# Mutations at the interface between a nanobody and an Spx/MgsR family regulator

The target was a transcriptional regulator of the Spx/MgsR family, and the binder was a nanobody (VHH).

Target sequence: MRIYYYPACGTCKKALKWLDENKIGYEKRHIVEANLTVKEVEDIYKKSGLPIQKMFNTSGRVYKELNLKEKLKDMTEKEKLELLASDGMLLKRPILVNRTFALIGFKEDEYREKLL

Starting nanobody: QVQLQESGGGLVQAGGSLRLSCAASGRIDGIFLTGWYRQAPGKEREFVATIFRSGSTNYADSVKGRFTISRDNAKNTVYLQMNSLKPEDTAVYYCAALVKPRPSGGGYLRGLSEYWGQGTQVTVSS

Co-folded model of the target and the binder:
Amino acid sequence: MRIYYYPACGTCKKALKWLDENKIGYEKRHIVEANLTVKEVEDIYKKSGLPIQKMFNTSGRVYKELNLKEKLKDMTEKEKLELLASDGMLLKRPILVNRTFALIGFKEDEYREKLL
Amino acid sequence: QVQLQESGGGLVQAGGSLRLSCAASGRIDGIFLTGWYRQAPGKEREFVATIFRSGSTNYADSVKGRFTISRDNAKNTVYLQMNSLKPEDTAVYYCAALVKPRPSGGGYLRGLSEYWGQGTQVTVSS
């Protein structure tokens, strides 16, 4: 079980606390320092079952400052995956992933369903 | 370090044509899009055209049908072909690109960044 997180992220702190309280083992990785490859991002994306737009940290400073809302309109899915892999600050966090699934963000109901 | 350099500006009569170039150089892992912008005296900078890594393009309404953006990947160069030029096209033209720089030795670099050239003057006389 691996969780990609950002230290200052309140949602990440909530997810880590929930995992600890429920005695679930995990490997913690800093989402920027992990330097996720395009293949690793694609694997997470496919395991999530979500639309690719849900992979982006749309409230984040990098997303807003680069005006990605407009720039993404004409990108292919492959280009979006390449973009997400290029800068971990663009990835919505936390990301909980294992061999079979990935959970994007933190919803306690989802964590309970998949882990308990 | 990433640099963008515009060229191809100049003076042209109305109805004429110019081709602008934007050459990207430096430590580049990837370019995700390149755009052209322009700023006339006393006005705000405005969008002109964008080309994406896929080859998709987008244009401001004021230049559609007259301007064409294209790319030569071998030269890391983006072109703006400007036809049927009008006096209102007079401006300094800037290129900007969304780039993933390649890290230089010993350091962690930020991911994606937007880089701008210094601009090239286009003047269209009536």

The site was mostly helical, combining nonpolar target residues (L66, M75, L83) with charged ones (K71, D74, E79, E82) and a loop bearing S86 and D87. Numbering ran sequentially along each chain and followed no antibody scheme.

All structures and binding outcomes described here came from prediction rather than measurement. In each round, mutations were made in the reference, meaning the best nanobody so far, and the variant was compared with it.

## CDR3 and the target's S86–D87 loop

Round 1 tested L112V in CDR3. The leucine lay against target L66, L83 and D87 and made a backbone hydrogen bond to D87. Predicted engagement of the target intensified, and the variant became the reference. Valine kept these contacts and added target S86, suggesting that a shorter, β-branched side chain fitted more closely against the loop.

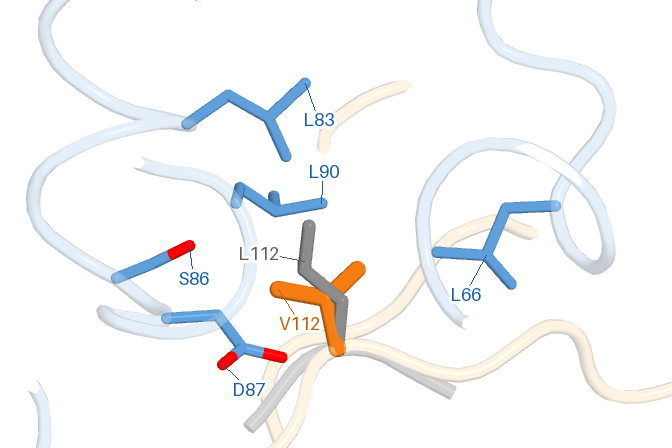
L112V with target L66, L83, S86 and D87, showing the old side chain in gray, the new one in orange and target residues in blue. Throughout, dashed lines are the polar contacts of just the one model drawn; some don't hold up in repeat predictions, and the text doesn't count them.

Round 2 introduced G111H at the adjacent glycine, which only grazed target D87. Assessed against the target, the variant showed a large loss in predicted affinity and was discarded. It could not be placed reliably on the target. An imidazole ring may have crowded the site, or CDR3 may have needed glycine's backbone freedom.

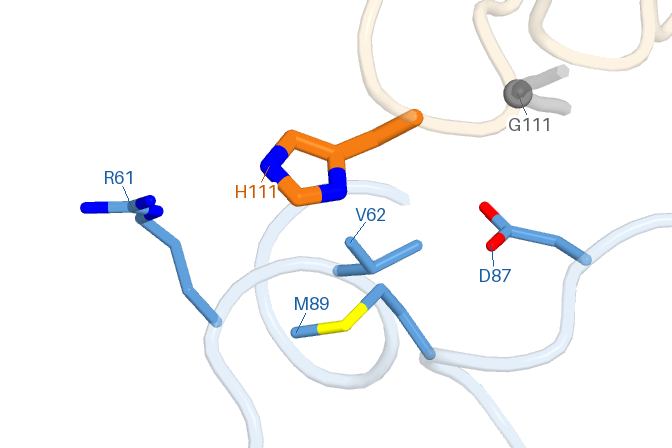
G111H with target R61, V62, D87 and M89.

Round 3 made K100L in CDR3, where lysine rested on target S86 and hydrogen-bonded to its backbone. The prediction was a probable impairment of binding, so lysine stayed. No dependable bound arrangement emerged. A leucine side chain cannot donate a hydrogen bond, which plausibly contributed.

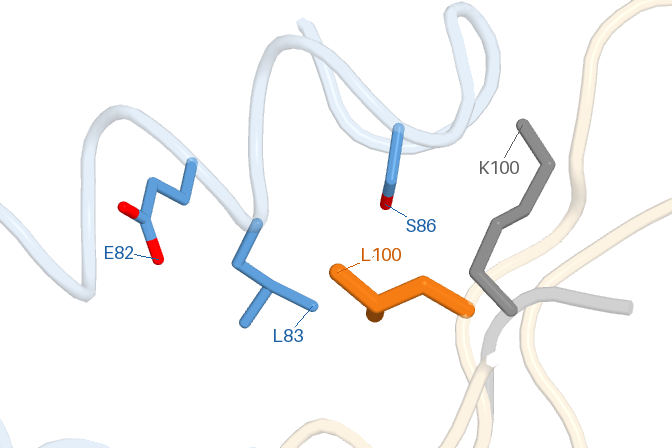
K100L with target E82, L83 and S86.

Round 4 combined G111Y+S113W at CDR3 residues that lightly brushed target D87 and L66, respectively. Against the reference, modelled binding was judged far worse, and neither mutation was kept. The geometry of the complex was uncertain. Large aromatic groups flanking binder V112 may have prevented it from seating, although their separate effects were unresolved.

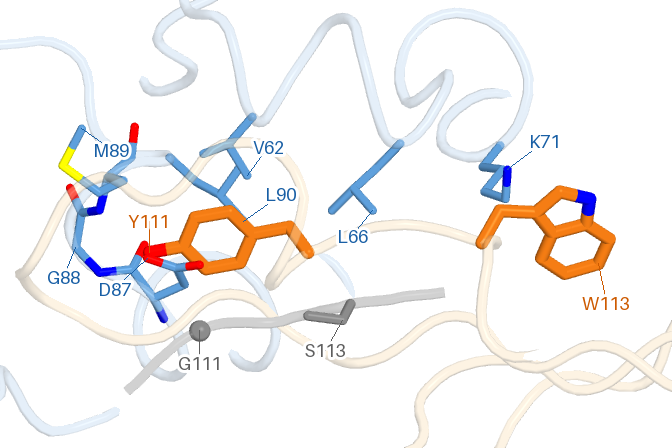
G111Y+S113W laid onto the earlier design's pose, with target V62, L66, K71 and D87.

## CDR2, CDR3 and their polar partners

Round 5 tested S54N in CDR2. The serine sat against target E79, hydrogen-bonding to it through both backbone and side chain. The mutation appeared strongly detrimental to predicted binding and was dropped. The model gave no trustworthy placement. Asparagine can also donate hydrogen bonds, but its longer amide probably could not reproduce the close fit of the hydroxyl.

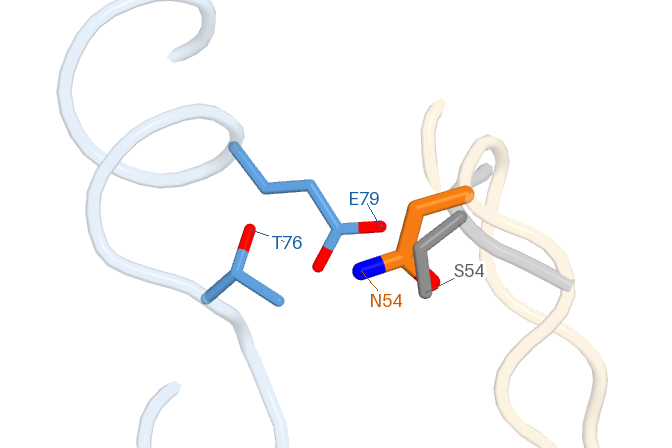
S54N laid onto the earlier design's pose, with target T76 and E79.

Round 6 made K100R, replacing the CDR3 lysine that touched target S86 and bonded to its backbone. The net result was much poorer computed binding, leaving the reference unchanged. The new contacts could not be assigned with confidence. Because arginine preserved the positive charge, the position seemed to depend on the size or bonding geometry of lysine's amine.

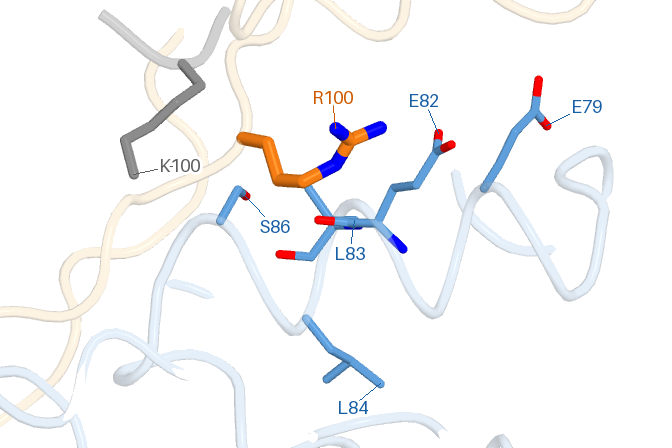
K100R laid onto the earlier design's pose, with target E82, L83 and S86.

Round 7 introduced N58R in CDR2, where asparagine scarcely reached target D74. Modelled engagement of the target strengthened, and the mutation joined L112V in the reference. Arginine formed a salt bridge with D74. Its length and positive charge likely turned a marginal contact into a useful one.

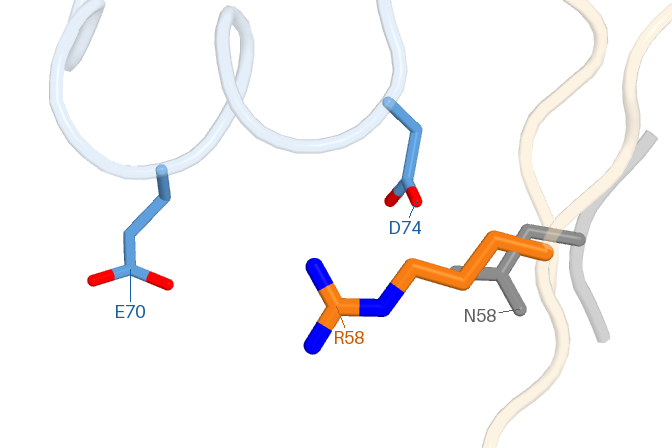
N58R with target E70 and D74.

## The three CDRs along the target's K71–S86 stretch

Round 8 paired F32N+L33Y in CDR1. The phenylalanine lay across target E82, L83 and S86, and the leucine leaned on target K71. The variant registered a large loss in expected affinity and was set aside. No reliable complex was obtained. Loss of the aromatic surface or crowding by tyrosine could each have been responsible.

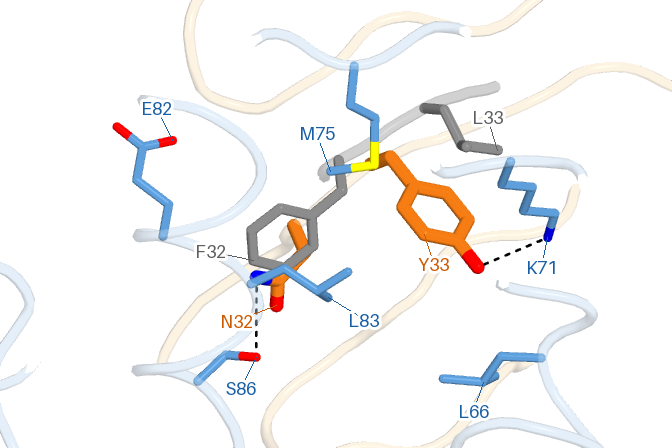
F32N+L33Y with target K71, E82, L83 and S86.

Round 9 combined S54Y+K100S, altering the CDR2 serine bonded to target E79 and the CDR3 lysine bonded to the backbone of target S86. Modelling indicated a probable severe impairment, and the reference stood. The nanobody shifted: Y54 rested on target E82 instead of E79, S100 hardly met S86, and V112 lost its packing against S86. Removing hydrogen bonds from both loops may have allowed this movement, but neither mutation was tested alone.

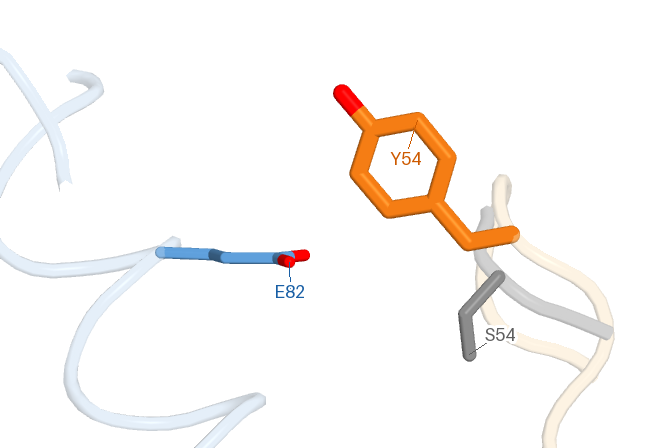
S54Y with target E82, the old binder laid onto the new pose.

Round 10 tested F32W+E114Y. Binder F32 covered target E82, L83 and S86, while E114 in CDR3 formed a salt bridge with target K71. Compared with the reference, predicted binding was judged much worse, and the pair was rejected. The variant had no well-defined position on the target. Tyrosine lacked the charge for the salt bridge and tryptophan may have been too large, so either could have caused the decline.

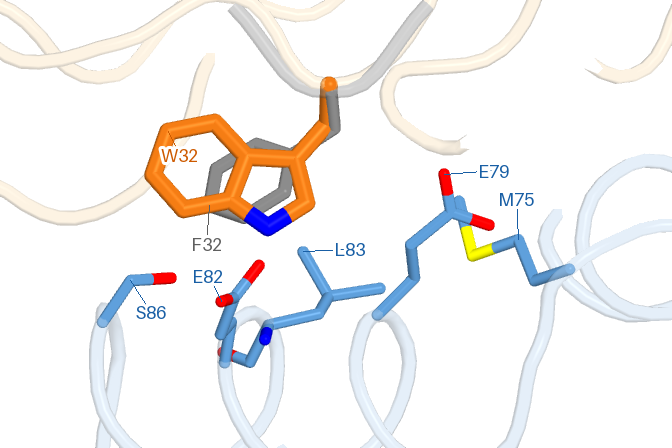
F32W laid onto the earlier design's pose, with target M75, E82, L83 and S86.

Round 11 made R53K+K100R. In CDR2, R53 formed a salt bridge with target E82 and held target E79 through packing and a backbone hydrogen bond, while K100 bonded to target S86. The exchange appeared highly detrimental to computed binding and was not retained. K53 only skimmed E79 and E82, and R100 touched S86 without the hydrogen bond. Binder L109 gained contact with target V32 and E33, apparently without compensating. Since K100R had already fared badly alone, the cost of R53K remained uncertain.

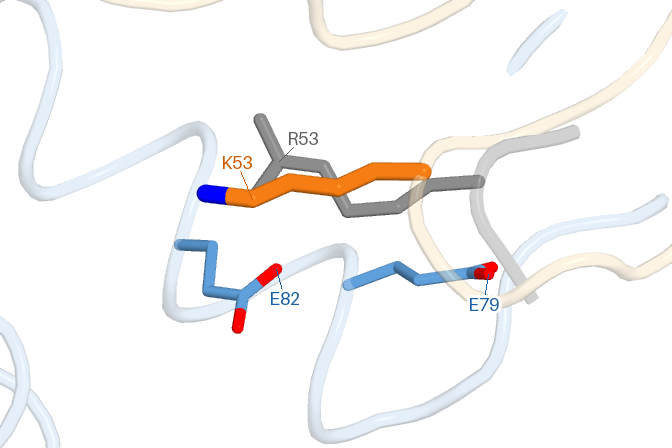
R53K with target E79 and E82.

## CDR2 near target D74, and the periphery of CDR3

Round 12 introduced F52D+R53Q in CDR2. F52 lay against target D74 and M75, and R53 engaged target E79 and E82. Overall, predicted binding was far poorer, and both mutations were dropped. D52 hydrogen-bonded to the backbone of target T76, and both new residues touched E79, but the E82 salt bridge disappeared. Binder S54 also lost a hydrogen bond to E79, and V112 its packing on target S86 and D87. A more negative, less hydrophobic CDR2 probably suited this acidic surface poorly.

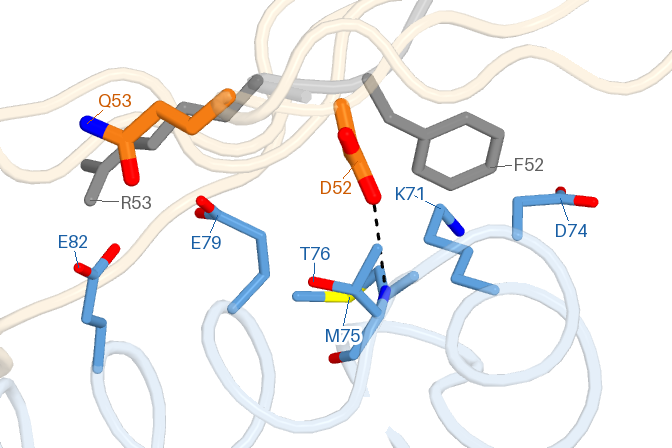
F52D+R53Q with target D74, M75, T76, E79 and E82.

Round 13 paired F52L+G111R, replacing the CDR2 ring on target D74 and M75 and the CDR3 glycine that grazed target D87. Predicted engagement waned, and the reference was kept. Leucine preserved the D74 and M75 contacts and added target E79, while binder R53 lost its packing and backbone hydrogen bond there. R111 only brushed target V62 and D87. The disturbance of CDR2 or the loss of glycine may have been responsible. The decline was milder than with G111H, hinting that flexible arginine was easier to accommodate than a ring.

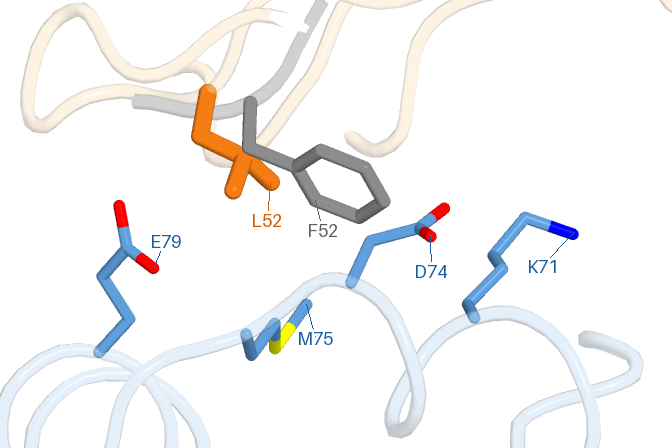
F52L with target K71, D74, M75 and E79.

Round 14 tested R58K+S113G. The CDR2 arginine formed a salt bridge with target D74, and the CDR3 serine made glancing contact with target L66. The variant showed a gain in predicted affinity and became the reference. Lysine maintained the salt bridge and glycine remained marginal to L66, so the contacts did not explain the gain. A better-fitting amine or a freer backbone beside V112 was possible, but neither mutation could be credited individually.

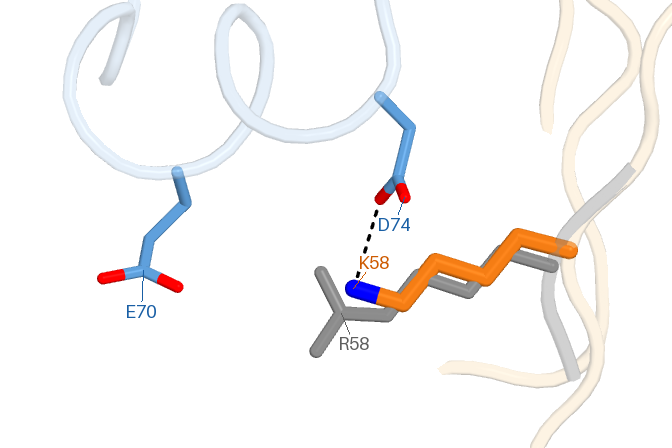
R58K with target E70 and D74.

Round 15 made G106P at a CDR3 position with no persistent target contact. The prediction was that binding probably stayed about the same, and glycine was retained. Proline likewise made no steady contact, suggesting that this part of the loop tolerated a stiffer residue without benefiting from it.

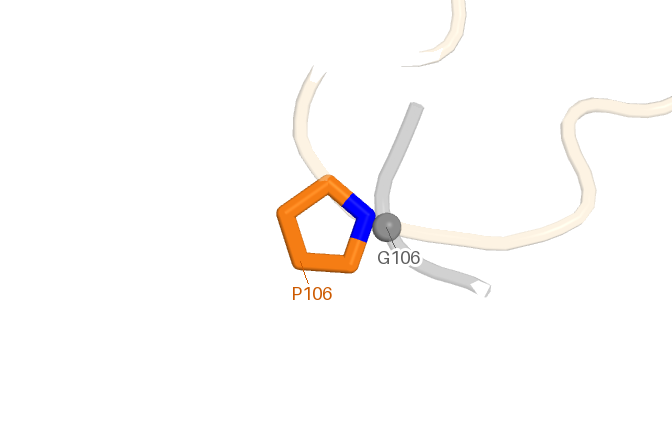
G106P, with no target residue close enough to be drawn.

## The interface as a whole

The best design was the round 14 variant, which carried N58K+L112V+S113G relative to the start. Its predicted binding was far better than that of the starting nanobody, and its interface was modelled with confidence.

Final nanobody: QVQLQESGGGLVQAGGSLRLSCAASGRIDGIFLTGWYRQAPGKEREFVATIFRSGSTKYADSVKGRFTISRDNAKNTVYLQMNSLKPEDTAVYYCAALVKPRPSGGGYLRGVGEYWGQGTQVTVSS

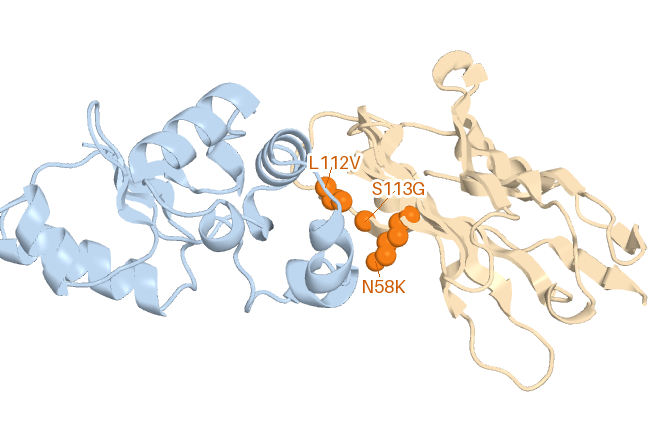
The whole final complex, with the target in pale blue, the binder in pale orange and side chains that differ from the start as orange spheres.

The predictions favored a binder that combined nonpolar packing with complementary charges. Packing came from F32 on target E82, L83 and S86, F52 on D74 and M75, L33 on K71, and L98 on L66. At binder position 112, compact valine was preferred to leucine against target L66, L83 and the S86–D87 loop.

The favored charges were a long basic side chain at binder position 58 for target D74, R53 for target E82, and E114 for target K71. Hydrogen bonding appeared to call for a small serine at position 54 against target E79, and for lysine at position 100 against the backbone of target S86.

The predictions disfavored a ring at binder position 111, larger residues at 54, and replacement of K100, even by arginine. They also disfavored every variant that altered F32, L33, F52, R53 or E114, although these were changed only in paired mutations, so their individual importance remained an inference.